Scientist: The target is a PqqD family protein from unclassified Acidobacteriota: MSAPAPVFWQKNPALAWREIDGETIIISPNDSVMHELNDTGSFLWKNIDGRKSAAELAELLVENYEVTPDIALSDTQALLEEMASRKLLVTVPATLGVSP

The starting antibody Fv is: VH: QVQLVQSGAEVKKPGASVKVSCKASGYTFTDYKINWMRQAPGQGLEWMGWIDPEDGETTYADKFQGRVTFTLDTSISTAYMELSRLRSDDTAVYYCARRDSYDDDESLALKIWGQGTLVTVSS VL: DVVMTQSPLSLPVTLGQPASISCRSSQSLGWFNTSLTTHWYLQKPGQSPQLLIYLGRIRFSGVPDRFSGSGSGTDFTLKISRVEAEDVGVYYCMQVIQQPRTFGQGTKLEIK

Folding the sequences together gives this model.
């Protein structure tokens, strides 16, 4: 059996968001709640564009912060799942996005 | 002048229902969600939920789910809150407040409040 | 639910002296902050609540500059640099992090 295709992460297009003092606030109009990301969460948010997997996003953390690759990947996966549970993200199959 | 004007005080018996009105003026009624809060005597504020006048969508806090109903009459720019099966601990001042229109509110703050409606539940 | 814990619950203050009110959210540490997701309301005696500070730190229109807000992580502070008689009332923090919306217990500010 072949390995499943990787998924890419995309911001939920229904959201409004902006930066205040280098941090991102995200407003979900459907449930009218606000999410505030810290500095590294805001960095990842800026790089979520529908064309990057969790592994690629974790590589950006490694390149920009003092973090090991194993920690960066596990933290990135946990954050992406948390953002998805809050309906801030959707996933797209890699075959629907730009090829890696 | 943006205003929310609520109906007058009510006295009810346990088991009855109450319907509080909140009449809006000075703005386009369908542009802003209406939130409902209550405040028991000597207590703090409690959020009950909201209704979106654009499409009638409602959200109720779990504590009130099944007992509260939010409705609208857009022809007179009025929102209603009906609370059923009243208990003595439902005695409170009930407030409506206007929050953001959908996608443009950067804060979600409640900017305009009604004057409050005292509902007393006693036997 | 997000619990908002205010301190103190009762705050007697001498006219002209500073006052400080704390609010703490029950959110855990992580990738999410709450310092900008909290609003402050004042309920003067016999009145409905009115917006005072939004996004943890921005004064609403018409609010005197003796009021200021700050926050870091899950901790928020409202400060009044010089208390005046018109500042009497109950101060509430409210979170917009999740449903249901929740308020702190309130801090009653009184002139002693």
């Amino acid at each position: 059996m072949s390995a499943p295709a990787p998924v890419f992460w995309q911001k939920n297009p229904a959201l409004a968001w902006r930066e205040i003092d280098g941090e991102t606030i995200i407003i979900s109009p459907n449930d009218s709640v606000m999410h505030e990301l810290n500095d590294t969460g805001s960095f990842l948010w800026k790089n979520i564009d529908g064309r990057k997997s969790a592994a690629e996003l974790a590589e950006l953390l490694v390149e920009n912060y003092e973090v090991t690759p194993d920690i960066a990947l596990s933290d990135t996966q946990a954050l992406l799942e948390e953002m998805a549970s809050r309906k801030l993200l959707v996933t797209v199959p890699a075959t629907l996005g730009v090829s890696p | 002048q943006v205003q929310l004007v609520q109906s007058g005080a009510e006295v009810k018996k346990p088991g009855a229902s109450v319907k509080v009105s909140c009449k809006a003026s000075g703005y386009t009624f369908t542009d802003y969600k209406i939130n409902w809060m209550r405040q028991a005597p000597g207590q703090g504020l409690e959020w009950m939920g909201w209704i979106d006048p654009e499409d009638g969508e409602t959200t109720y806090a779990d504590k009130f789910q099944g007992r509260v109903t939010f409705t609208l009459d857009t022809s007179i720019s009025t929102a209603y809150m009906e609370l059923s099966r009243l208990r003595s601990d439902d005695t409170a001042v009930y407030y409506c407040a206007r929050r953001d229109s959908y996608d443009d509110d950067e804060s979600l703050a409640l900017k305009i409040w009604g004057q409050g409606t005292l509902v007393t539940v006693s036997s | 639910d997000v619990v908002m814990t205010q301190s103190p619950l009762s705050l007697p203050v001498t006219l002209g002296q500073p006052a400080s009110i704390s609010c703490r959210s029950s959110q855990s540490l992580g990738w999410f902050n709450t310092s900008l997701t909290t609003h402050w309301y004042l309920q003067k005696p016999g009145q409905s609540p009115q917006l005072l500070i939004y996004l943890g730190r921005i004064r609403f229109s018409g609010v005197p500059d003796r009021f200021s807000g700050s926050g870091s992580g899950t901790d928020f502070t409202l400060k009044i640099s010089r208390v005046e008689a018109e500042d009497v009332g109950v101060y509430y923090c409210m979170q917009v992090i999740q449903q249901p919306r929740t308020f702190g217990q309130g801090t009653k500010l009184e002139i002693k």

Colleague: None of these binders has been made or tested, so the structures and binding effects are all predictions.

Scientist: Numbering sequentially along each chain, VL L36 in CDR-L1 lies against target I20, I25 and E36, and its backbone hydrogen-bonds to E36. Does L to N at position 36 favour or disfavour binding?

Colleague: It is predicted to disfavour binding, so the starting design stays. The mutant has no reliable pose, but a short polar side chain probably covers the two target isoleucines poorly.

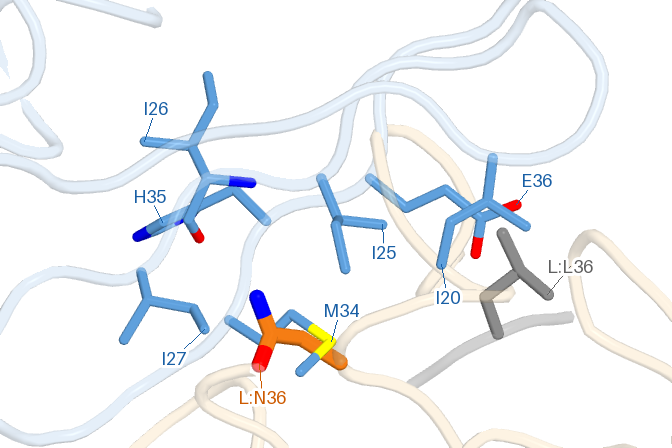
VL L to N at position 36, overlaid on the earlier pose, with the old side chain gray, the new one orange and target residues including I20, I25 and E36 blue. The close-ups each come from a single predicted structure, whose polar contacts are dashed; some don't hold up in repeat predictions, and the text doesn't count them.

Scientist: Take R to S at VH position 99, L to H at VL position 55 and R to Y at VL position 101 together. Both arginines hydrogen-bond to target S32, and the leucine contacts target I20 and M34. What does this do to binding?

Colleague: It weakens predicted binding, and none of the three is kept. With no trustworthy pose and simultaneous mutations, the loss can't be assigned to any one.

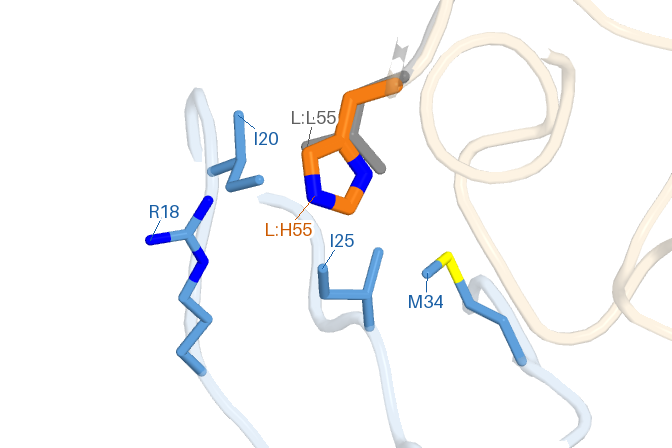
VL L to H at position 55, overlaid on the earlier pose beside target R18, I20, I25 and M34.

Scientist: After R to D at VH position 99 alone, replacing the CDR-H3 arginine that bonds to target S32, does binding go down?

Colleague: No, predicted binding goes up, making this the best design so far. The aspartate also bonds to S32, while VH K33 now rests against that serine and the VH D105 backbone bonds to target R18. An acid may sit better than arginine near VH K33 and VL R101, which are both positive.

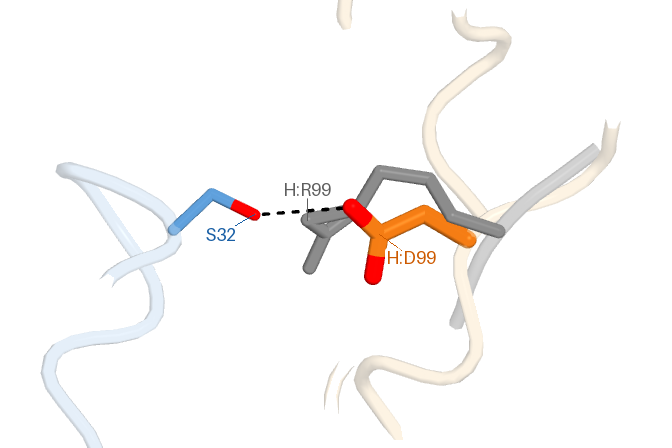
VH R to D at position 99, with target S32.

Scientist: VL G30 in CDR-L1 bonds through its backbone to target N38. Explain what G to R at position 30 does.

Colleague: It impairs predicted binding, so glycine stays. The arginine keeps the backbone bond and adds a salt bridge to target D75, but VL T37 and L55 lose their packing on target E36 and I25, respectively. A shift in the loop may cost more than the bridge gains.

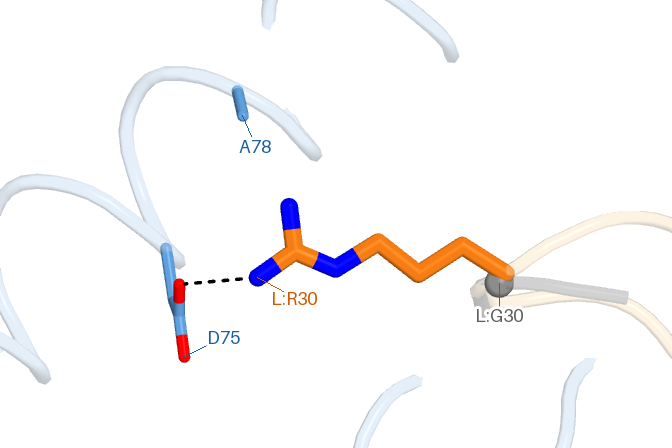
VL G to R at position 30, with target D75 and A78.

Scientist: VL V96 in CDR-L3 nestles against target M34, and their backbones hydrogen-bond. What follows from V to F at position 96?

Colleague: Decline, and a large one in the prediction, so valine stays. No dependable pose emerges. The ring may be too bulky to let the two backbones meet.

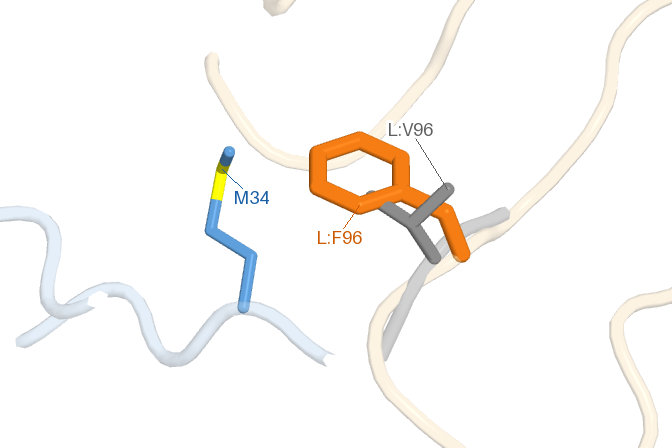
VL V to F at position 96, overlaid on the earlier pose beside target M34.

Scientist: In the same loop, VL Q99 bonds to the backbone of target D31. Does Q to Y at position 99 favour or disfavour binding?

Colleague: It does neither in the prediction, and glutamine is retained. Tyrosine keeps the bond and adds packing against target D31 and V33, while VH K33 loses its bond to the target P29 backbone. The gain and loss may cancel.

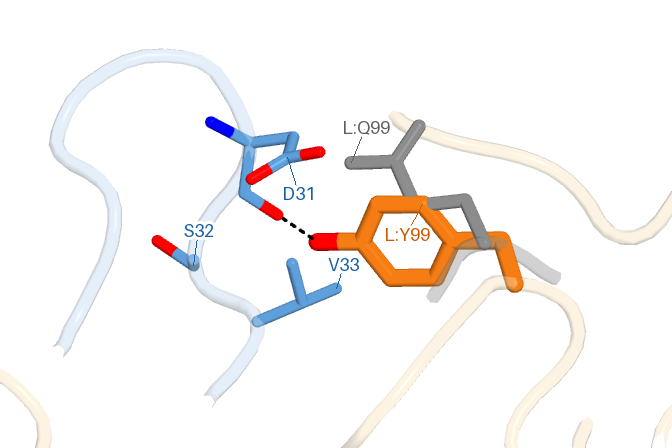
VL Q to Y at position 99, with target D31, S32 and V33.

Scientist: VL W31 in CDR-L1 pairs backbones with target N38 and leans on the target's helices at T40, G41, L44, D75 and L79. What does W to Y at position 31 do?

Colleague: Nothing notable. Predicted binding holds steady, and tryptophan stays. Tyrosine preserves the backbone pairing, contacts target N38, D75 and L79, and hydrogen-bonds to D75, though VL G30 loses its bond to N38. Either aromatic seems to serve, with the new bond perhaps offsetting the smaller ring.

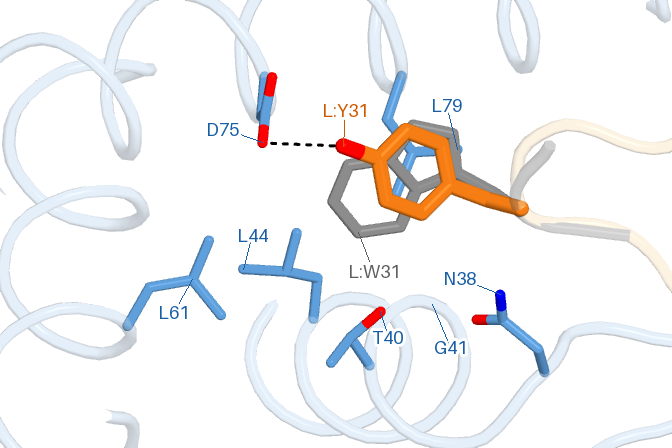
VL W to Y at position 31, with target residues including N38, D75 and L79.

Scientist: Consider E to F at VH position 106, with L to S at position 29 and L to R at position 36 in VL. In the best design so far, VH E106 only grazes target A16, R18, I27 and M34. VL L29 has no steady target contact, and VL L36 lies on target I20, I25 and E36. Does binding go down?

Colleague: No, it is predicted to rise, and all three mutations carry forward. VH F106 spreads over target A16, W17, R18, I25 and I27, and VH Y102 gains contact with A16. VL R36 forms salt bridges with target D21, E23 and E36, keeping the backbone bond and the packing on I25 and E36. VL S29 just brushes target E82 and R86.

A ring plausibly suits the largely nonpolar strand surface, and arginine the acidic cluster, but this mutant can't divide the credit.

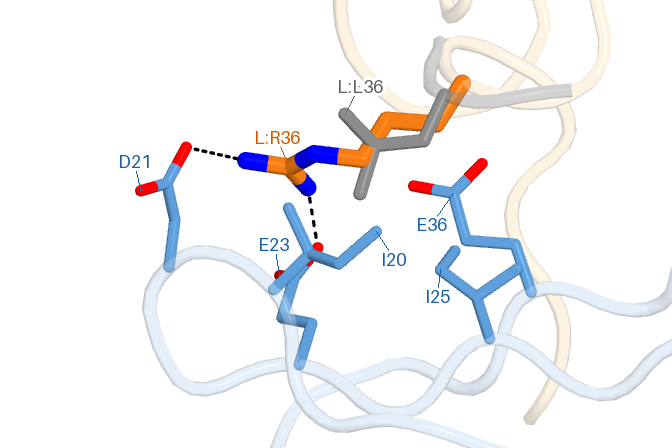
VL L to R at position 36, with target I20, D21, E23, I25 and E36.

Scientist: Explain what F to L at VH position 106 does, replacing the CDR-H3 ring on target A16, W17, R18, I25 and I27.

Colleague: It impairs modelled binding, so phenylalanine stays. Leucine holds the other contacts but misses target I25, and VH Y102 comes off target A16. This patch seems to reward a broad side chain as well as a hydrophobic one.

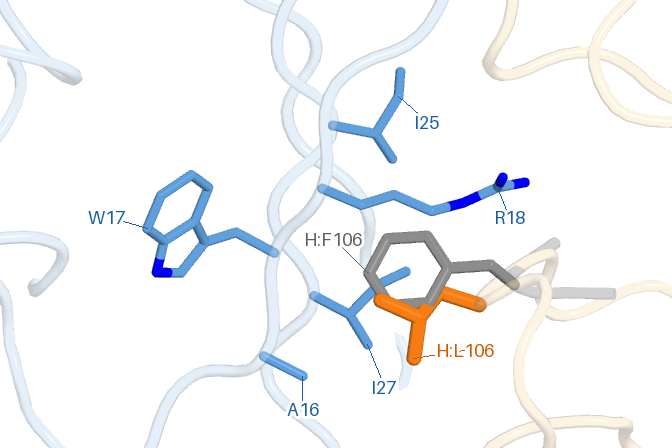
VH F to L at position 106, with target A16, W17, R18, I25 and I27.

Scientist: Now take K to Q at VH position 33, S to F at VL position 35 and V to W at VL position 96. The lysine bonds to target P29 and S32, the serine to target E36, and the valine sits against target M34. The consequence?

Colleague: Decline, predicted to be steep, and nothing is kept. The pose is too uncertain to read contacts from. Bulk at VL position 96 is a suspect, given the phenylalanine result there, but either other mutation could contribute.

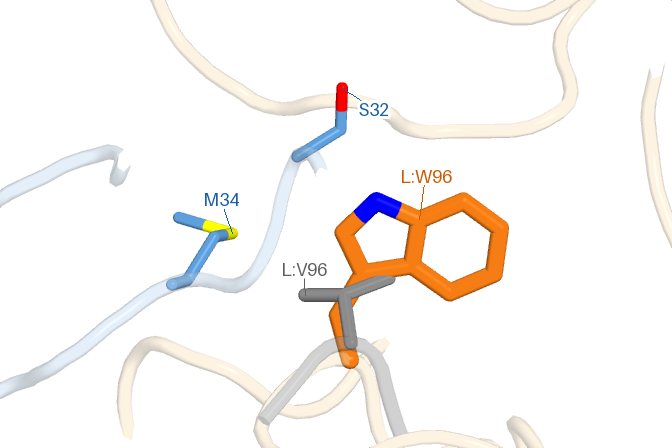
VL V to W at position 96, with target S32 and M34.

Scientist: VL R36 bridges to target D21, E23 and E36 and lies along target I25. Does R to G at position 36 favour or disfavour binding?

Colleague: It disfavours binding in the prediction, so arginine remains. Glycine keeps only the backbone bond to target E36, and VL S35 loses its bonds to that glutamate, although VL R57 picks up a salt bridge to target D21. Together with the asparagine result, this suggests the site needs a side chain with enough nonpolar length to pack.

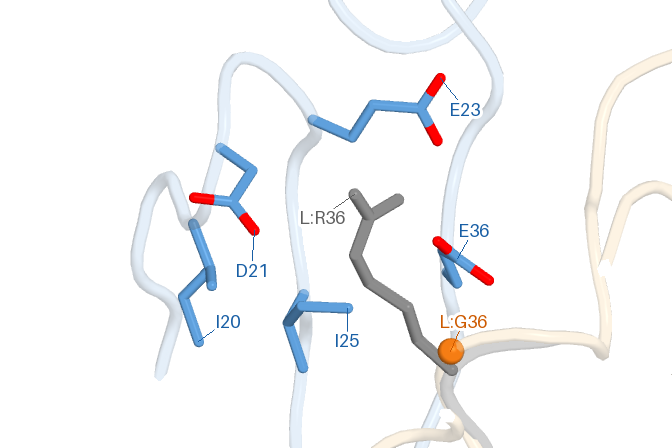
VL R to G at position 36, with target I20, D21, E23, I25 and E36.

Scientist: VL F32 in CDR-L1 sits among target H35, L37, E82, R86 and L88. What does F to Q at position 32 do to binding?

Colleague: It weakens computed binding and is dropped. Glutamine only skims target H35, E36, L37, N38 and R86, and the contacts of neighbouring VL W31 shift. The ring probably fills the space between the target's strand and helix better than a flexible amide can.

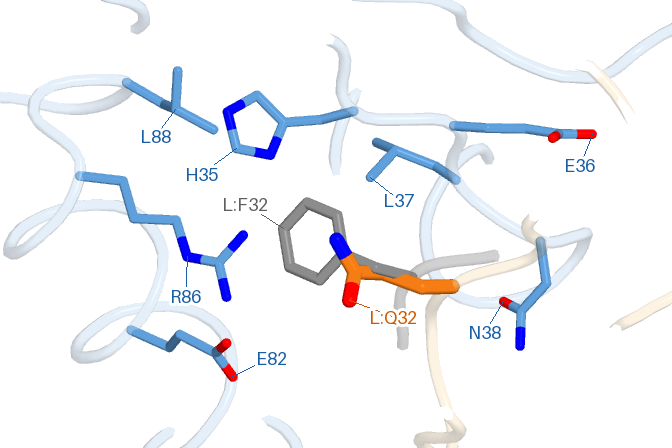
VL F to Q at position 32, with target residues including H35, L37, E82, R86 and L88.

Scientist: In the best design so far, VH D99 has only faint contact with target S32. After D to E at position 99, does binding go down?

Colleague: No, predicted binding goes up, and glutamate carries forward. It hydrogen-bonds to S32, while VL T37 gains packing on target H35 and VL S35 loses its side-chain bond to target E36. The extra methylene probably gives the same charge better reach.

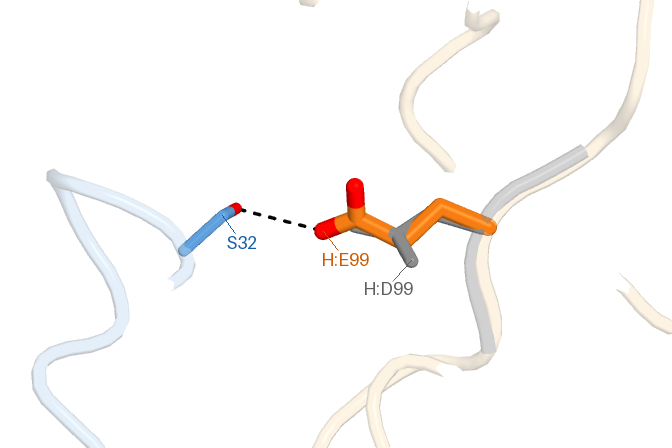
VH D to E at position 99, with target S32.

Scientist: VH S107 in CDR-H3 lightly touches target I27 and M34. Explain what S to R at position 107 does.

Colleague: It is expected to impair binding, so serine stays. Arginine makes only glancing contact with M34, and VH K33 gains packing on target S32. These contacts don't explain the loss.

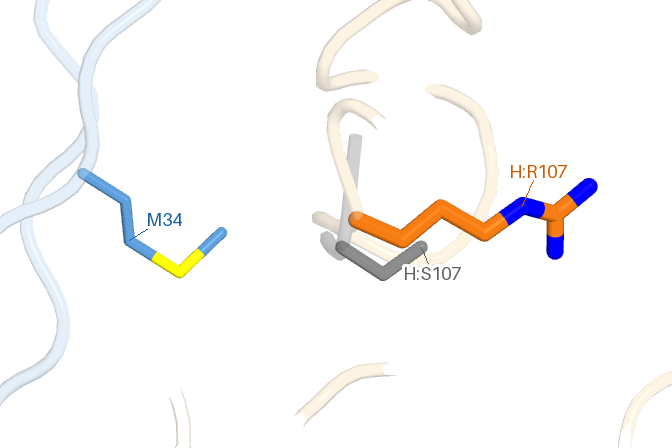
VH S to R at position 107, with target M34.

Scientist: VL N33 in CDR-L1 pairs backbones with target E36 and rests against target E36 and N38. What is the effect of N to R at position 33?

Colleague: None to speak of in the prediction, so asparagine stays. Arginine keeps those contacts and adds a salt bridge to target E23. VL R36 already engages that glutamate, which may leave little to gain.

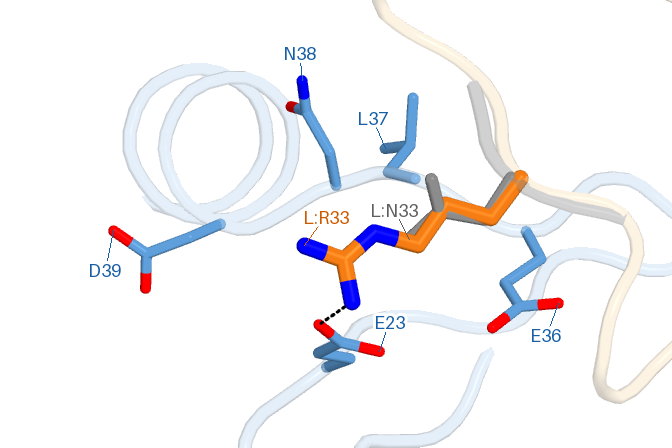
VL N to R at position 33, with target residues including E23, E36 and N38.

Scientist: Which design ranks best overall?

Colleague: The one with R to E at position 99 and E to F at position 106 in VH, and L to S at position 29 and L to R at position 36 in VL. It is predicted to bind far better than the start, with moderate confidence in the modelled interface.

Its sequence is: VH: QVQLVQSGAEVKKPGASVKVSCKASGYTFTDYKINWMRQAPGQGLEWMGWIDPEDGETTYADKFQGRVTFTLDTSISTAYMELSRLRSDDTAVYYCAREDSYDDDFSLALKIWGQGTLVTVSS VL: DVVMTQSPLSLPVTLGQPASISCRSSQSSGWFNTSRTTHWYLQKPGQSPQLLIYLGRIRFSGVPDRFSGSGSGTDFTLKISRVEAEDVGVYYCMQVIQQPRTFGQGTKLEIK

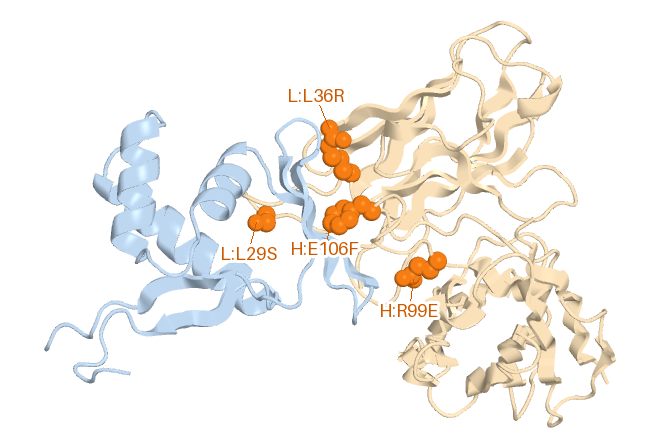
The whole final complex, with the target pale blue, the binder pale orange and the side chains that differ from the start as orange spheres.

Scientist: What does this target want from a binder?

Colleague: The predictions favour backbone pairing along target M34 to N38, supplied by VL positions 31, 33 and 96. Around that, they favour tryptophan or tyrosine at VL 31, phenylalanine at VL 32 and a compact valine at VL 96. Arginine at VL 36 offers both packing on target I25 and a charge for target D21 and E23. In VH, they favour a broad ring at 106 over the target's strands and an acid at 99 long enough to reach target S32.

They disfavour bulky aromatics at VL 96, asparagine or glycine at VL 36, losing the ring at VL 32 or VH 106, and arginine at VL 30 or VH 107. An added salt bridge or extra packing doesn't by itself improve predicted binding, so each gain needs weighing against the contacts lost elsewhere.